# Mutating an antibody Fv against a CRM domain-containing protein

The target was a CRM domain-containing protein: MLTGKQRAFLRSIANGIKPITQIGKEGVTDAFLKQLGDALEAREIVKVTVLENSGLDVKDCANEVAQSLRAEFVQAIGSKFTIYRKSKDKPVISIPKK

The starting Fv, with each chain numbered sequentially: VH: QVQLQESGPGLVKPSETLSLTCTVSGFSSTSYFLHWVRQAPGKGLEWLGVIFGASSTYYNTPFTSRLTISVDTSKNQFSLKLSSVTAADTAVYYCARRSSGGFAHWGQGTLVTVSS VL: EIVLTQSPDFQSVTPKEKVTITCRASQSVDDFLHWYQQKPDQSPKLLIKQASTLLSGIPSRFSGSGSGTDFTLTINSLEAEDAATYYCQQSFSRPRTFGQGTKLEIK

All structures and outcomes below were computed, and none was verified by measurement.

## 1. VH F52K

Predicted affinity for VH F52K stayed about the same. In CDR-H2, Phe52 had only grazed target Asp30 and Ser68. Lysine lay against target Val28 and hydrogen-bonded to its backbone, but VH Phe33 lost contact with that valine, perhaps an even trade. The starting design remained the incumbent.

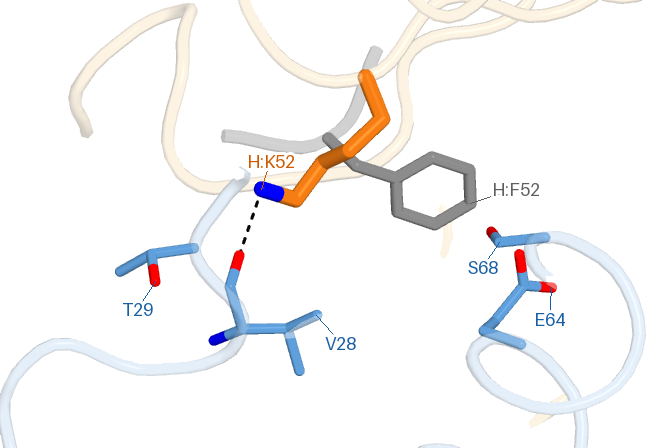
VH F52K near target Val28, Thr29, Glu64 and Ser68, with the old side chain gray, the new one orange and target residues blue. In every panel, a dashed line is a polar contact in that particular model; the text follows the consensus of the predictions, so the two can differ.

## 2. VH R98Q

With VH R98Q, the modelled complex became more stable. Arg98 in CDR-H3 had formed salt bridges with Asp60 and Glu64 on a target helix, and glutamine hydrogen-bonded to both instead. A compact amide may have fitted this acidic patch better than a long, charged side chain. This mutant became the incumbent.

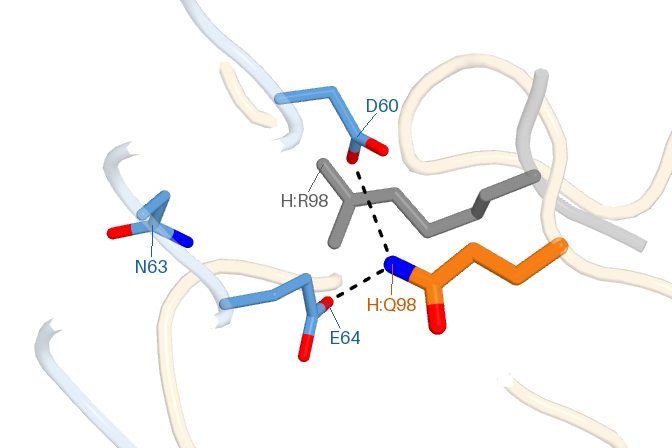
VH R98Q with target Asp60, Asn63 and Glu64.

## 3. VH S56N

VH S56N seemed to help predicted binding. Asparagine preserved this CDR-H2 position's hydrogen bond to target Asp30 and also reached target Leu33, suggesting that a little more length was useful while the side chain stayed small and polar. The mutation was kept.

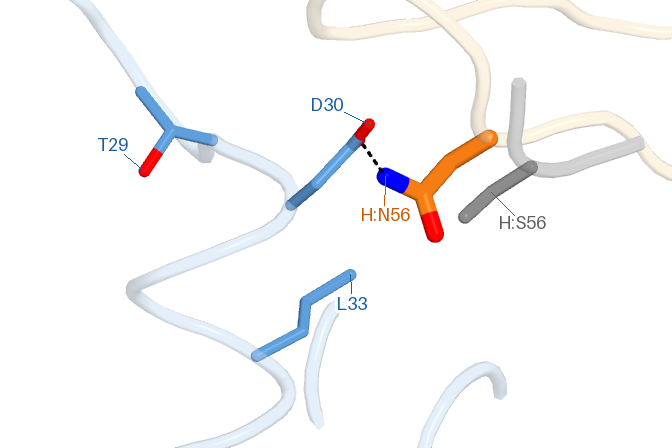
VH S56N with target Thr29, Asp30 and Leu33.

## 4. VH Y32K, VH G53D and VL R94S

The mutant combining VH Y32K, VH G53D and VL R94S was predicted to bind far less strongly and was dropped. Its position on the target was too uncertain to read contacts from. In the incumbent, VL Arg94 had engaged target Glu64, Gln67 and Ser68, VH Tyr32 had rested on target Leu56, and VH Gly53 had sat near target Asp30. Losing the arginine or bringing acids together could have been costly.

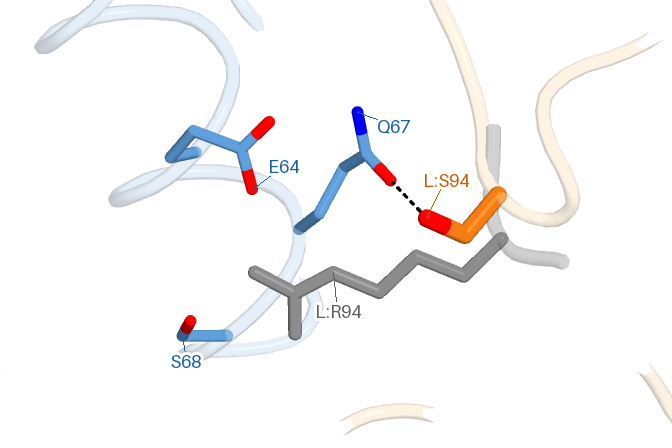
VL R94S with target Glu64, Gln67 and Ser68.

## 5. VH S100M

Relative to the incumbent, VH S100M was computed to be neutral for binding. Like serine, methionine at this CDR-H3 position leaned on target Asp57. An added hydrogen bond from its backbone to target Asp60 brought no evident benefit, and serine stayed.

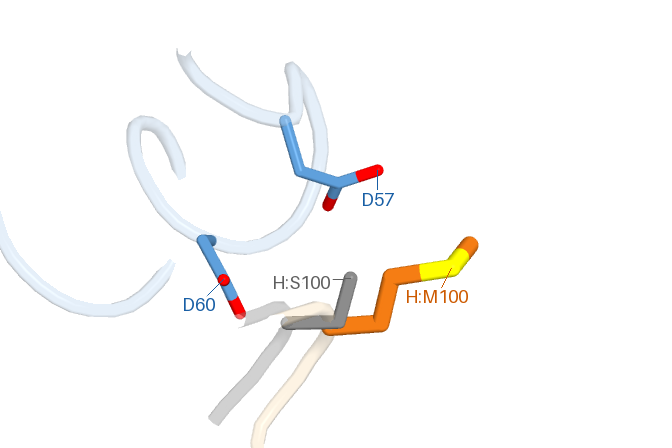
VH S100M with target Asp57 and Asp60.

## 6. VH A54E and VH A104D

VH A54E with VH A104D gave a binder predicted to be tighter than the incumbent. In CDR-H2, Glu54 hydrogen-bonded through its backbone to target Asp30, although this brought like charges close. Position 104 in CDR-H3 made no lasting target contact before or after, while the backbone of VL Phe92 gained a bond to target Asn63. These contacts did not clearly explain the gain. Both mutations were carried forward.

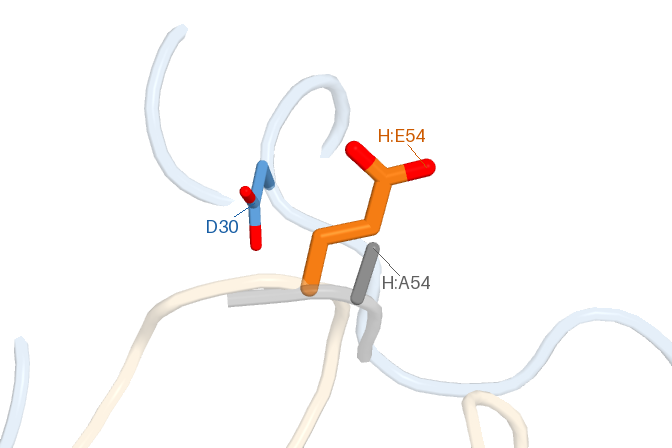
VH A54E with target Asp30.

## 7. VH F33Y, VH F52Q and VL F92K

Predicted affinity for the VH F33Y, VH F52Q and VL F92K mutant fell sharply. VH position 33 lost its packing against target Val28, VH position 52 lost target Leu33, and the backbone at VL position 92 let go of target Asn63. Poorer coverage of the hydrophobic residues was a plausible cause. The incumbent stood.

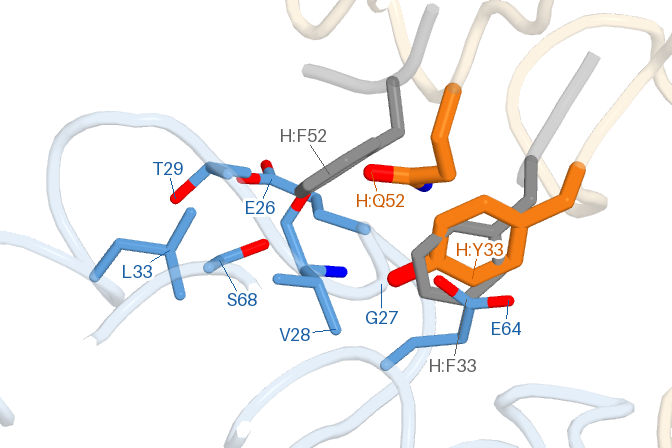
VH F52Q and VH F33Y near target Val28, Leu33, Glu64 and Ser68.

## 8. VL Q50H

With VL Q50H, the modelled complex was about as stable as before. This CDR-L2 residue exchanged a hydrogen bond to target Asp57 for one to Asp60 and settled against target Lys59. VH Gln98 lost its own bond to that same Asp60, possibly cancelling any gain. The mutation was not kept.

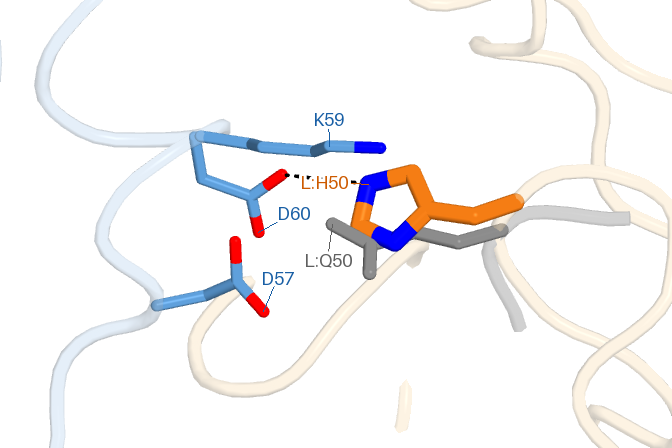
VL Q50H with target Asp57, Lys59 and Asp60.

## 9. VH F33Y

On its own, VH F33Y seemed to hurt predicted binding badly. The CDR-H1 ring still met target Glu64 and gained a hydrogen bond to target Ser68, but it left target Val28. VH Ser31, Tyr32 and Asn56 also lost contacts. Accommodating the hydroxyl may have disturbed the surrounding fit, which could also account for mutant 7. Phenylalanine stayed.

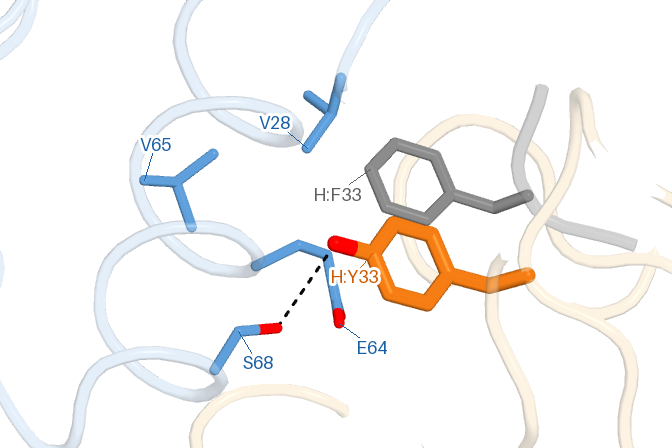
VH F33Y with target Val28, Glu64, Val65 and Ser68.

## 10. VH S99Y, VL F92S and VL R94T

The mutant carrying VH S99Y, VL F92S and VL R94T was expected to bind much less strongly. VH Tyr99 reached target Asp57, but in CDR-L3, Ser92 lost the backbone bonds to target Asn63 and Gln67. VL Thr94 bonded only to target Gln67, giving up Ser68 and the Glu64 salt bridge. As in mutant 4, removing the arginine was a suspect, though never tested alone. None was kept.

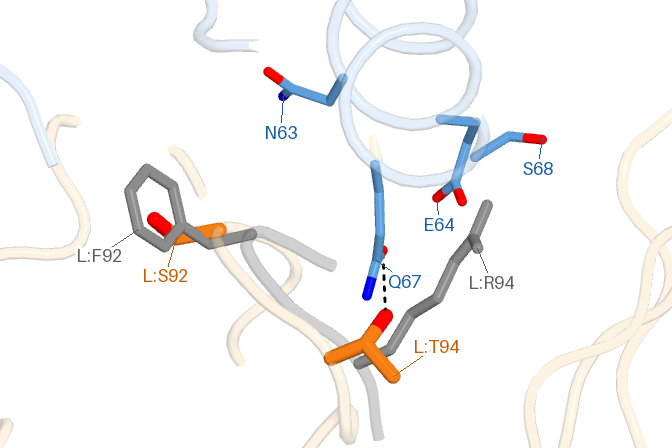
VL R94T and VL F92S with target Asn63, Glu64, Gln67 and Ser68.

## 11. VH S100F

Against the incumbent, VH S100F was computed to be strongly detrimental to binding. Phenylalanine contacted target Asp57 and Asp60 as methionine had, but VL Gln50 and Phe92 lost their hydrogen bonds to target Asp57 and Asn63, respectively. A rigid ring may have crowded a site where flexible methionine could adapt. Serine was retained.

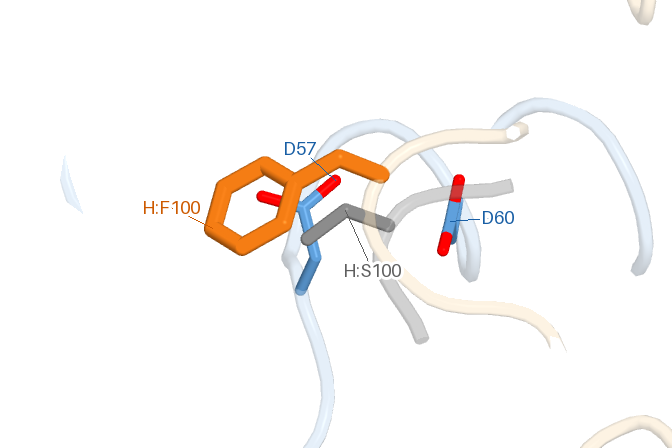
VH S100F with target Asp57 and Asp60.

## 12. VH N56Y

VH N56Y gave a binder predicted to be looser than the incumbent. Tyrosine gave up the hydrogen bond to target Asp30, spread across Val28, Leu33 and Glu64, and bonded to Glu64 and Ser68. The binder shifted, and VH Tyr32 and Phe52 lost their packing against target Leu56 and Val28, respectively. The large ring apparently disrupted more than it added, so asparagine stayed.

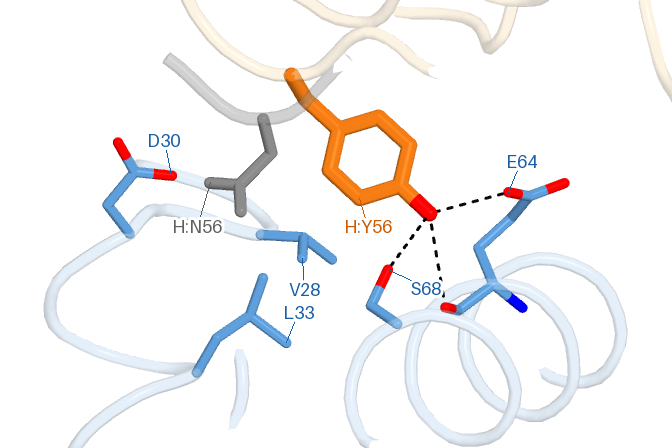
VH N56Y with target Val28, Asp30, Leu33, Glu64 and Ser68.

## 13. VH G101Y, VL F32Y and VL S93N

Predicted affinity with VH G101Y, VL F32Y and VL S93N dropped steeply, and no reliable arrangement of the complex emerged. Previously, the VH Gly101 backbone had bonded to target Asp60, VL Phe32 had covered target Lys59 and Asn63, and VL Ser93 had skimmed target Gln67. A ring replacing glycine might have clashed, but the cause was unresolved. All three were discarded.

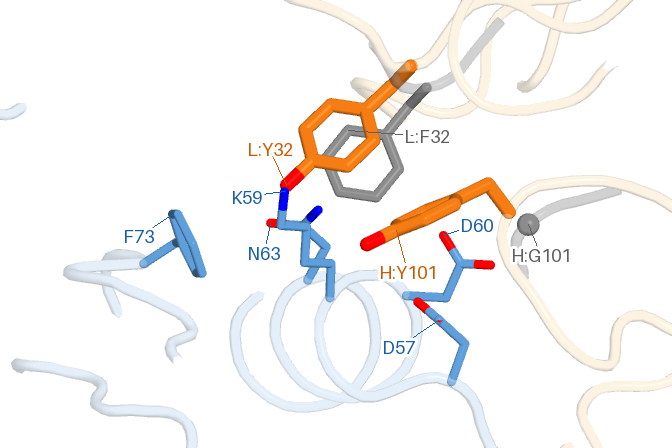
VH G101Y and VL F32Y with target Asp57, Lys59, Asp60, Asn63 and Phe73.

## 14. VH Q98L and VL F92Y

With VH Q98L and VL F92Y, the modelled complex was far less stable. VH Leu98 pressed against target Asp60 and Glu64 without glutamine's hydrogen bonds. VL Tyr92 kept its backbone bonds and added a hydrogen bond to target Arg7. Covering carboxylates with a nonpolar side chain seemed the likelier problem, though neither mutation was isolated. The incumbent remained.

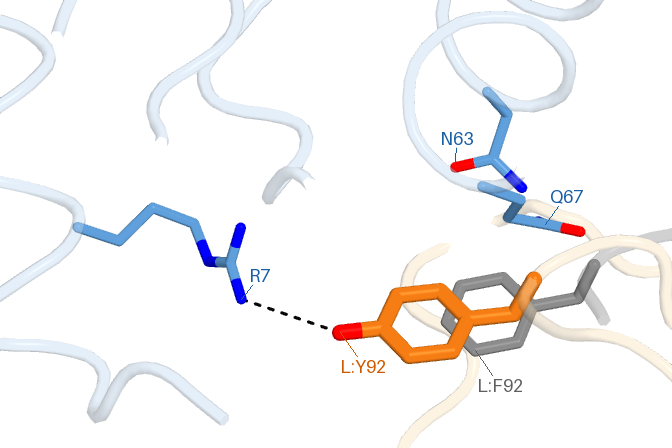
VL F92Y with target Arg7, Asn63 and Gln67.

## 15. VH Y32Q, VL F32Q and VL R96H

Together, VH Y32Q, VL F32Q and VL R96H seemed to help predicted binding. VH Gln32 kept the bond to the backbone of target Ser54 but left Leu56. VL Gln32 only brushed target Lys59, and VL His96 replaced a salt bridge to target Glu64 with a hydrogen bond.

Meanwhile, VH Phe33 gained packing against target Asp60 and Cys61, and VH Gly53 bonded backbone to backbone with target Val28, although VH Asn56 lost its bond to target Asp30. The smaller side chains may collectively have let VH settle more closely. All three entered the incumbent.

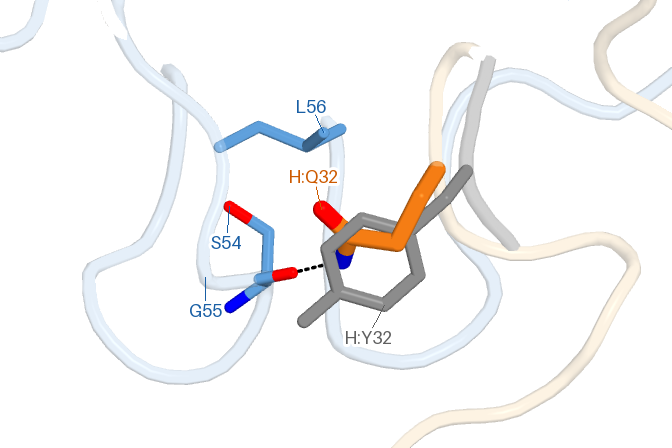
VH Y32Q with target Ser54, Gly55 and Leu56.

## 16. VH G53S, VH N56S and VH Q98R

The mutant with VH G53S, N56S and Q98R was predicted to bind far less strongly. Both serines bonded to target Asp30, replacing glycine's bond to target Val28 and asparagine's contacts with target Leu33 and Ser68. VH Arg98 restored its salt bridges to target Asp60 and Glu64. The loss was consistent with undoing mutants 2 and 3, though the share due to G53S was unknown. None was kept.

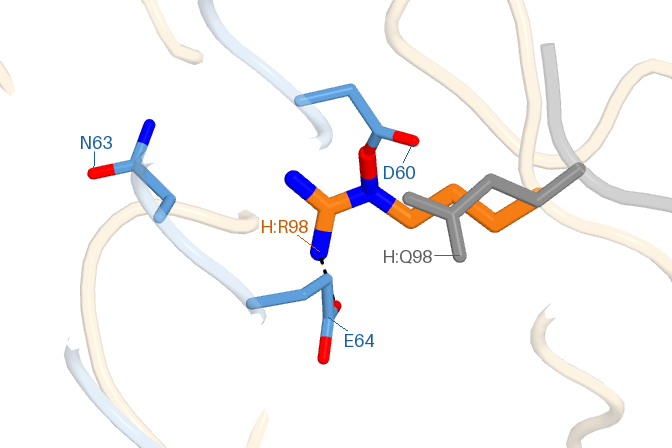
VH Q98R with target Asp60, Asn63 and Glu64.

## What the predictions favored

Mutant 15 was the best overall, with far better predicted binding than the start. It carried VH Y32Q, A54E, S56N, R98Q and A104D, plus VL F32Q and R96H.

Its sequence: VH: QVQLQESGPGLVKPSETLSLTCTVSGFSSTSQFLHWVRQAPGKGLEWLGVIFGESNTYYNTPFTSRLTISVDTSKNQFSLKLSSVTAADTAVYYCARQSSGGFDHWGQGTLVTVSS VL: EIVLTQSPDFQSVTPKEKVTITCRASQSVDDQLHWYQQKPDQSPKLLIKQASTLLSGIPSRFSGSGSGTDFTLTINSLEAEDAATYYCQQSFSRPHTFGQGTKLEIK

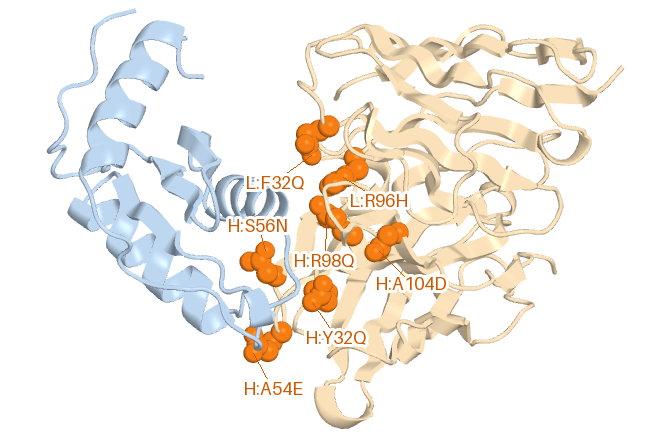
The final complex, with the target pale blue, the binder pale orange and side chains that differ from the start as orange spheres.

The predictions favored a hydrophobic center with polar surroundings. VH Phe33 lay across target Val28, Leu56, Asp60, Cys61 and Glu64. VH Phe52 covered target Val28 and Leu33, although lysine had been tolerated there in the starting design.

Against target Asp60 and Glu64, neutral glutamine was preferred to arginine at VH 98. Charge still appeared useful elsewhere: VL Arg94 spanned target Glu64, Gln67 and Ser68, and VL Asp31 paired with target Lys59. Asparagine suited VH 56, while glycines at VH 53 and 101 offered backbone hydrogen bonds. Smaller polar residues at VH 32, VL 32 and VL 96 were favored as a group.

The clearest things to avoid were a hydroxyl on VH Phe33 and aromatic rings at VH 56 or 100. On evidence from combined mutations only, the predictions also argued against shortening VL Arg94, placing leucine at VH 98 or replacing those glycines.